Changing an antibody Fv against a DUF1499 protein

The starting design is an antibody Fv, modelled against a DUF1499 domain-containing protein from Chlorobiaceae. All structures and outcomes here are computed, so experiments could tell a different story.

Target sequence: MDMLNDLFSGVTAMMRGLWPQLQEKPCLINGKLRFCPGSPNCVSSESGSPGEKVDPLEFTGSSADAWLRLKGLIVESGGVIEDEQPEFLWSTFTVPVFGFVDDVEFRLDRAANLIHVRSASRLGFSDLGVNRSRVDQLREAFGKVRKN

Starting design: VH: EVQLQESGPSLVKPSQTLSLTCSVTGDSVSSDIWSWIRKFPGNKLEYMGYIFFEGATKYHPSLKSRISITRDTSKNQYYLQLNSVTTEDTATYYCASGFLEVWGAGTTVTVSS VL: DIVLTQSPATLSVTPGDSVSLSCRASQSVNNYLHWYQQKSHESPRLLIKYAKTLHSGIPSRFSGSGSGTDFTLSINSVETEDFGMYFCQQSNNAPITFGGGTKLEIK

The predicted pose of the binder on its target:
Amino acid sequence: MDMLNDLFSGVTAMMRGLWPQLQEKPCLINGKLRFCPGSPNCVSSESGSPGEKVDPLEFTGSSADAWLRLKGLIVESGGVIEDEQPEFLWSTFTVPVFGFVDDVEFRLDRAANLIHVRSASRLGFSDLGVNRSRVDQLREAFGKVRKN
Amino acid sequence: EVQLQESGPSLVKPSQTLSLTCSVTGDSVSSDIWSWIRKFPGNKLEYMGYIFFEGATKYHPSLKSRISITRDTSKNQYYLQLNSVTTEDTATYYCASGFLEVWGAGTTVTVSS
Amino acid sequence: DIVLTQSPATLSVTPGDSVSLSCRASQSVNNYLHWYQQKSHESPRLLIKYAKTLHSGIPSRFSGSGSGTDFTLSINSVETEDFGMYFCQQSNNAPITFGGGTKLEIK
């Protein structure tokens, strides 16, 4: 059975079938993004040790415009928006070659003019910094559009 | 800390099977992705393939008819077998973590009569 | 297969010089481009991951730039321990491939 082999065009889909499925949709916990669990494959702007910490996305002006710009950037960056609430967004990114699915969640903080972010892999081993790199790249791109 | 060490023969005759072992310490072979890479004379590196945490494998297309990567979780080892070798398979062979962050010391294998 | 072309093949410099090594991909690899150093009789050592991110423990004189198809590894003020081979590697498409390398040697 080729389902256990990643040699055909459905390799990423087969690999997703082998990954733990989420028990429940990501959501805010007490109005905040979920904590990082201390694993080497999670970063967050709202929680965690120094090794898990990243900066949030910053904006000026309309929070609605910033939120819309973020959604466009996610899609342009290869992400898939899975669920959207007024101040919360859950997306997924697939790591090339290996097919890992990472969950990237955002929380709009209108009062602080921030968009908080959590990027994490579903499996409990090292991601070689892919989650941090993704967040840093998104923040950089988000800031460039704002400056223009 | 994760460490990898290759072992196996340094000389293999043409048409035989090259068999190498990678011993892993500091991590479980069942909880990560593990790779084989080789470096030919002249400094050309080739990614040969990997074994995934549940035993699935992916191989370089040019090798897929001859290569096998397996593991033994009880020994915390994974293995390379390369069938029907020729002198063109002479190289230094490395085991490495799947993201190539940690590499073994390498073992030079010569294919010669 | 994605071909990574490194240039120059050999770069002769004096310690203290600042240098740039090029890696060009035959098609976009986004930011899934990594740099390794290999000194004589040693294993490859990861320097830069995801085009620009310095790997833990690597001196800050190393930096990476680029995205898509054109990438650069820069060494600010080359030190004597920096001489050796440098390889780029892409992980955007299977199979994973390496560049042909640039030899950094003392002038």

Residues are numbered sequentially along each chain, not by an antibody scheme. Heavy Ile33, Tyr50 and Phe99 and light Ile96 surround target loop residue Phe98, while heavy Phe52 and Phe53 meet target Trp19. Light Tyr32 rests against target Pro96, and light Lys49 against target Leu128. Along a target helix, light Tyr50 touches Val130 and Ser133, and light Asn31 hydrogen-bonds to Ser133 and Gln137. Each step mutates the incumbent, the best design so far.

1. What happens with heavy S31A and I33V plus light Y32T and A94L? Predicted binding is much weaker, and the mutations are dropped. The variant has no reliable placement on the target. Shortening heavy Ile33 and light Tyr32 may remove support from target Phe98, Phe100 and Pro96, but no single mutation can be blamed.

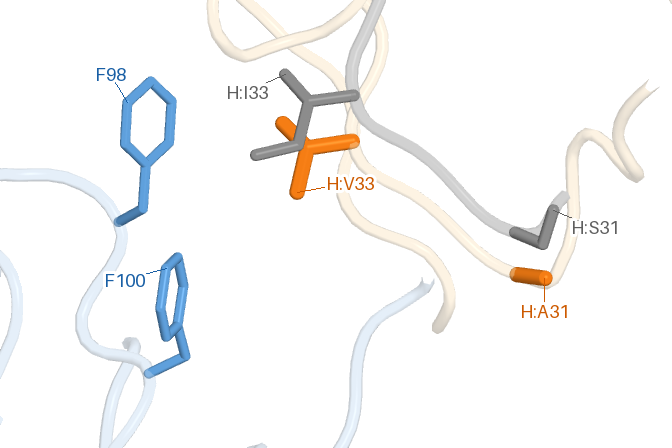
Heavy I33V and S31A are shown with target Phe98 and Phe100, with old side chains in gray, new ones in orange and target residues in blue. Throughout, dashed lines are the polar contacts of just the one model drawn; some don't hold up in repeat predictions, and the text doesn't count them.

2. How do heavy Y50F, K58T and Y59R fare together with light Y32K? Predicted affinity decreases sharply, and the incumbent stays. Again the model cannot place the Fv with confidence. Heavy Lys58 and Tyr59 have no lasting target contacts to lose, so suspicion falls on replacing the tyrosines beside target Phe98 and Pro96, though neither change is isolated.

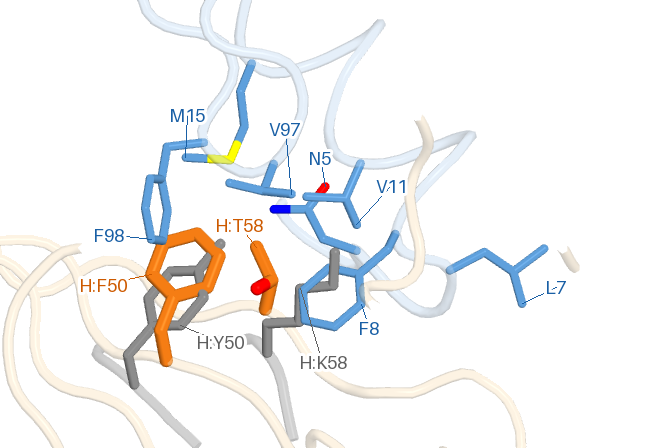
Heavy Y50F and K58T are shown with target Val11, Met15, Val97 and Phe98.

3. What does light K52R do? Predicted binding is about the same, so lysine stays. Both side chains are long and positively charged, and either forms a salt bridge with target Glu140.

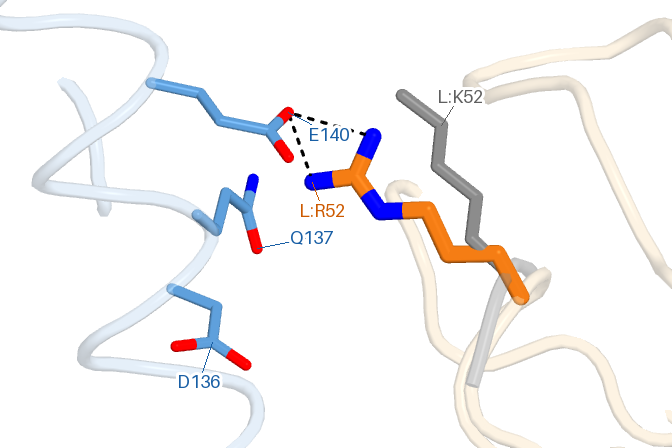
Light K52R is shown with target Asp136, Gln137 and Glu140.

4. What comes of heavy K58S? Predicted affinity increases, making this the new incumbent. The lysine in CDR-H2 has no consistent target contact, and serine only grazes target Val11. Elsewhere, however, heavy Tyr50 gains target Met15 and light Ala94 gains target Val11. Removing a long, charged side chain may let this hydrophobic face of the target helix settle closer.

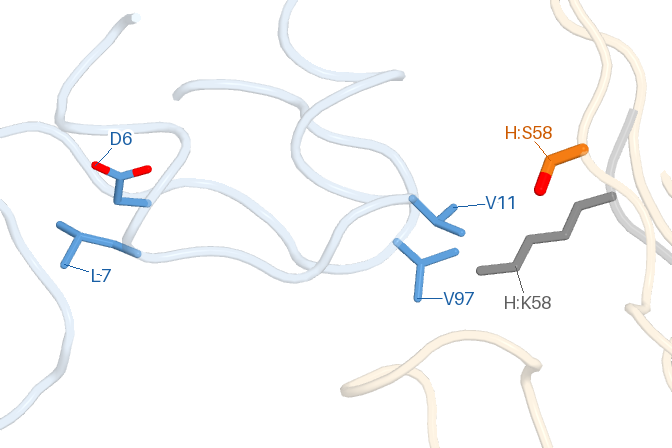
Heavy K58S is shown with target Asp6, Leu7, Val11 and Val97.

5. How does heavy Y50W compare? Predicted binding is weaker, and tyrosine is retained. Tryptophan keeps target Phe98 but loses Met15. Light Ala94 also leaves target Val11, the salt bridge from light Lys52 breaks, and a backbone hydrogen bond between light Tyr50 and target Gln137 disappears. The larger ring seems to shift how both chains sit.

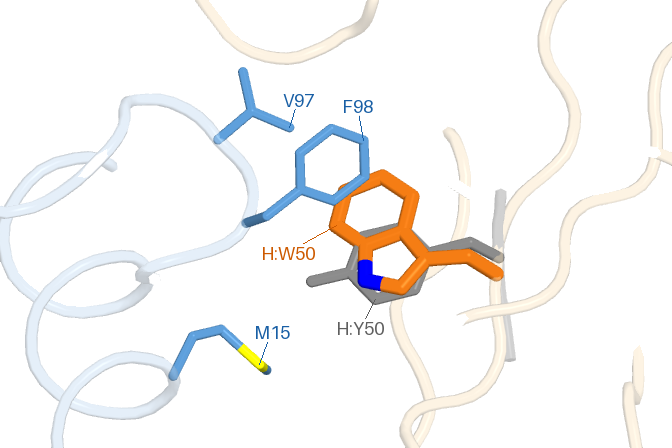
Heavy Y50W is shown with target Met15, Val97 and Phe98.

6. What about light Y50M, in CDR-L2? Predicted binding is stronger, and the mutation is carried forward. Methionine keeps target Gly129, Val130 and Ser133, giving up Leu128 and the hydrogen bond with Gln137. Heavy Phe52 gains target Leu18 and heavy Phe99 gains target Phe125 and Ser126, although heavy Ile33 loses target Phe100. A slimmer, flexible side chain may allow the heavy chain a better overall fit.

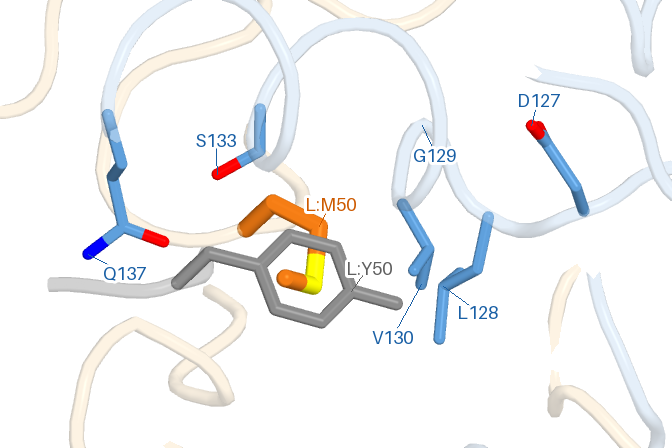
Light Y50M is shown with target Leu128, Gly129, Val130, Ser133 and Gln137.

7. What does heavy Y50W do in this new background? Predicted affinity decreases, so the incumbent holds. Tryptophan keeps target Phe98 and exchanges Met15 for Val97. Heavy Ile33 regains target Phe100, but heavy Phe99 loses target Phe125. Losing Met15 is common to both tryptophan variants, suggesting that tyrosine is better shaped to span the target's helix and loop.

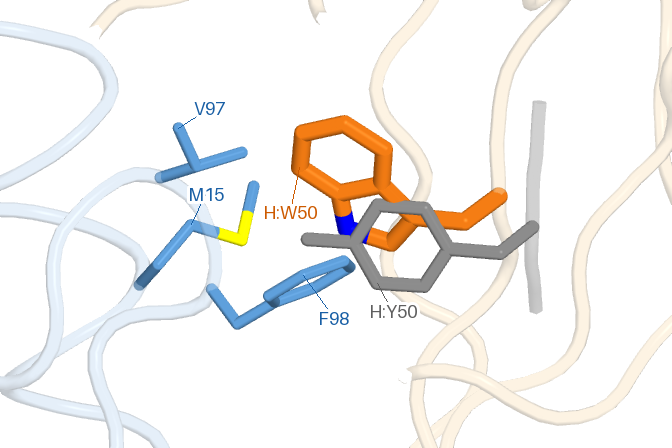
Heavy Y50W is shown with target Met15, Val97 and Phe98.

8. What is the effect of light N92D, in CDR-L3? Predicted binding is weaker, and asparagine stays. Both residues merely brush target Pro96 and Val97, while the variant loses the contact between heavy Phe99 and target Phe125. A negative charge may be unwelcome beside this nonpolar loop, but the local contacts offer little explanation.

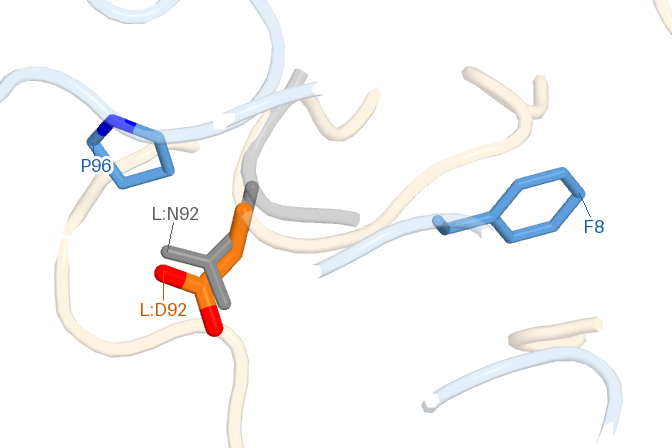
Light N92D is shown with target Phe8 and Pro96.

9. How does the framework mutation light K49L fare? Predicted affinity decreases, and lysine is kept. Leucine holds target Leu128 and adds Val130, and light Thr53 gains a hydrogen bond to target Ser133. Meanwhile heavy Ile33 loses target Trp19, and heavy Phe99 loses target Phe125 and Ser126. The local gain apparently comes at the heavy chain's expense.

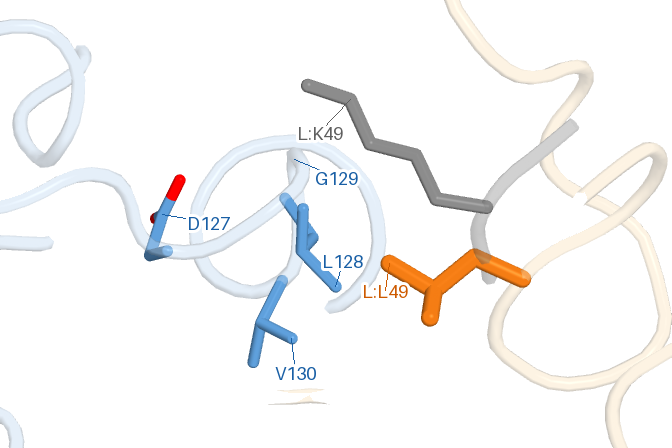
Light K49L is shown with target Asp127, Leu128, Gly129 and Val130.

10. What follows from heavy F53W? Predicted affinity is essentially unchanged, and the mutation is not adopted. Phenylalanine lies against target Trp19 and Leu123, whereas tryptophan meets Pro20 instead. The bigger ring appears to trade one nonpolar surface for another.

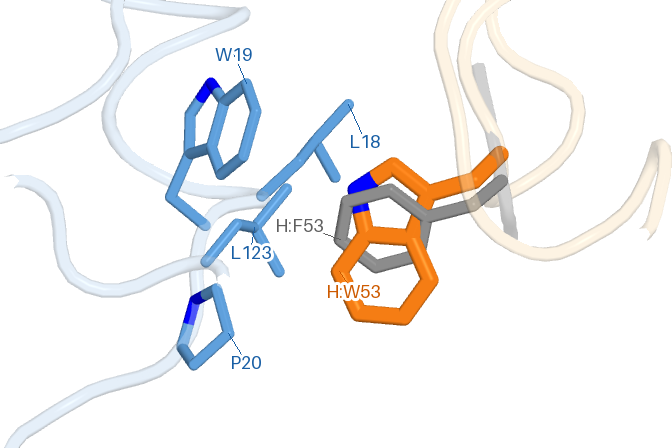
Heavy F53W is shown with target Leu18, Trp19, Pro20 and Leu123.

11. What happens when heavy D32N, F52M, F53P and F99M come together? Predicted binding is stronger, and all four enter the incumbent. Heavy Asn32 settles against target Phe125, which aspartate only skims. Heavy Met52 preserves contact with target Met15, Leu18 and Trp19, and heavy Pro53 keeps Trp19 but not Leu123. Heavy Met99 retains target Phe98, Phe100 and Leu128, exchanging Phe125 and Ser126 for Asp127. In addition, heavy Ile33 gains target Phe100 and Phe125, and heavy Ser58 reaches target Met15. Less bulky side chains may nest better among the target's rings, but the credit belongs to the group.

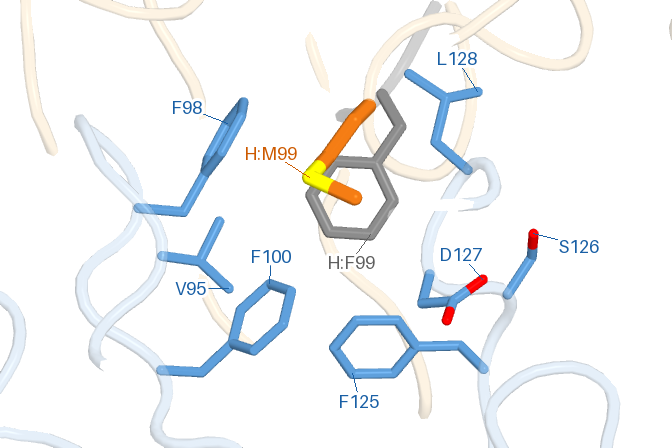
Heavy F99M is shown with target Phe98, Phe100, Phe125, Ser126, Asp127 and Leu128.

12. What about heavy Y50R with light S28G, S91R and I96A? Predicted binding is far weaker, with no dependable docking, and the set is discarded. In the incumbent, heavy Tyr50 touches target Met15 and Phe98 and hydrogen-bonds to the Val97 backbone, while light Ile96 supports target Val97 and Phe98. Placing arginines by this hydrophobic loop while trimming the isoleucine plausibly spoils the fit, though their effects cannot be separated.

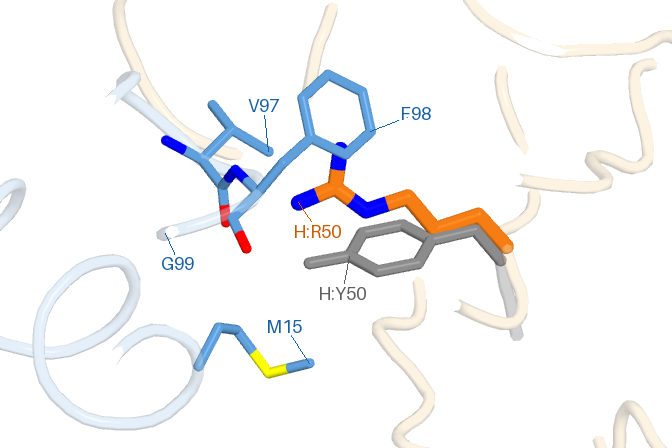
Heavy Y50R, with the variant laid onto the earlier design's pose, is shown with target Met15, Val97, Phe98 and Gly99.

13. What does light Y32V do on its own? Predicted affinity decreases, so tyrosine remains. Its ring spans target Pro96 and Val130, whereas valine makes no persistent target contact. Light Asn30 also loses its hydrogen bond to target Gln137, although light Ala94 picks up target Phe8. The ring's reach probably matters, consistent with the threonine and lysine variants of steps 1 and 2.

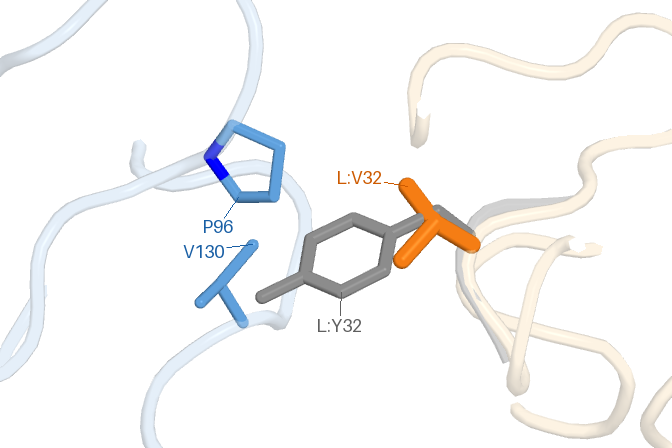
Light Y32V is shown with target Pro96 and Val130.

14. How does heavy N32I turn out? Predicted binding is weaker, and asparagine is retained. Isoleucine still touches target Phe125, but neighboring heavy Ile33 no longer does. The branched side chain may crowd its neighbor or alter the shape of CDR-H1.

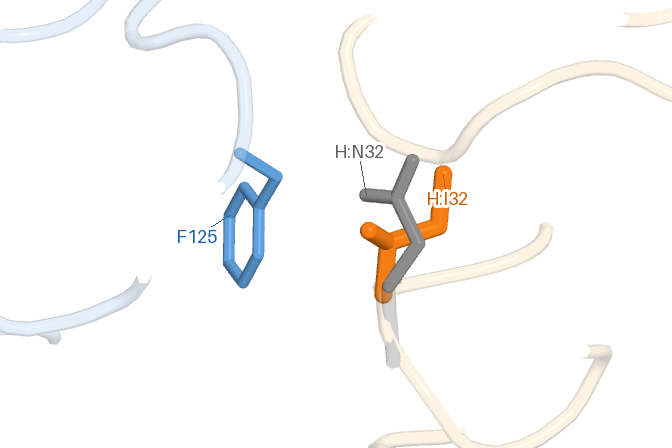
Heavy N32I is shown with target Phe125.

15. What results from heavy I33T and E54D with light A94R and I96V? Predicted affinity decreases greatly, leaving the incumbent in place. Heavy Thr33 only skims target Trp19, Phe98 and Phe100 and loses Phe125, and heavy Asp54 loses target Pro20. Light Val96 loosens from target Val97 and Phe98. Light Arg94 leaves target Val11 for Val97, hydrogen-bonding to its backbone. Heavy Asn32 and Ser58 lose their target partners too. The new bond apparently cannot offset so much lost packing, though no mutation is isolated.

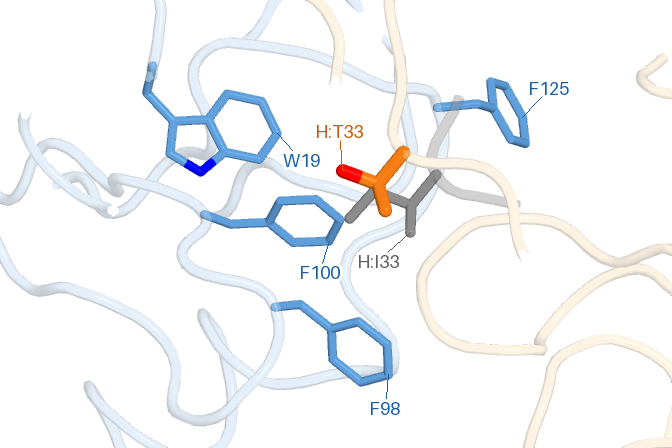
Heavy I33T is shown with target Trp19, Phe98, Phe100 and Phe125.

The best design is the one from step 11, carrying heavy D32N, F52M, F53P, K58S and F99M and light Y50M. Its predicted binding is much stronger than the starting design's, and its interface is modelled with confidence.

Final design: VH: EVQLQESGPSLVKPSQTLSLTCSVTGDSVSSNIWSWIRKFPGNKLEYMGYIMPEGATSYHPSLKSRISITRDTSKNQYYLQLNSVTTEDTATYYCASGMLEVWGAGTTVTVSS VL: DIVLTQSPATLSVTPGDSVSLSCRASQSVNNYLHWYQQKSHESPRLLIKMAKTLHSGIPSRFSGSGSGTDFTLSINSVETEDFGMYFCQQSNNAPITFGGGTKLEIK

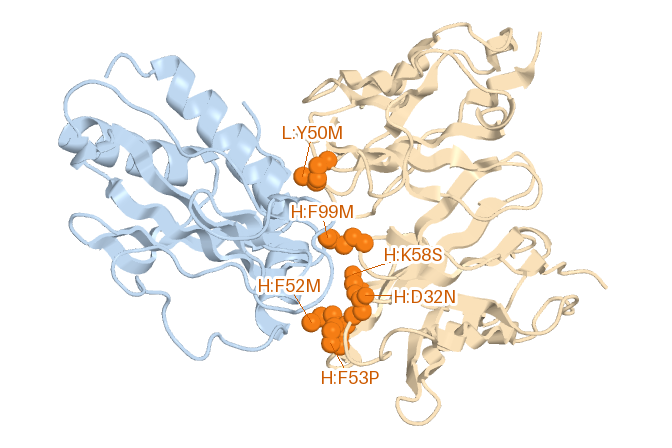
The whole final complex is shown with the target in pale blue, the binder in pale orange and side chains that differ from the start as orange spheres.

What does this target want from a binder? The predictions favor close nonpolar packing around target Pro96, Val97, Phe98 and Phe100, supplied by isoleucine at heavy 33 and light 96, tyrosine at heavy 50 and light 32, and methionine at heavy 99. For target Met15, Leu18 and Trp19, they favor a small, uncharged serine at heavy 58, with methionine at heavy 52 and proline at heavy 53. Those last two, like heavy Met99 and heavy Asn32 beside target Phe125, are supported as a group. Near target Leu128 and Val130, they favor lysine at light 49 and a flexible methionine at light 50, with light Asn30 and Asn31 hydrogen-bonding along the adjoining helix.

The predictions argue against tryptophan at heavy 50, valine at light 32, isoleucine at heavy 32, leucine at light 49 and aspartate at light 92. They also disfavor combinations that shrink the central isoleucines or bring new charges up to the target's Phe98 loop. A new local contact counts for little when packing elsewhere is lost.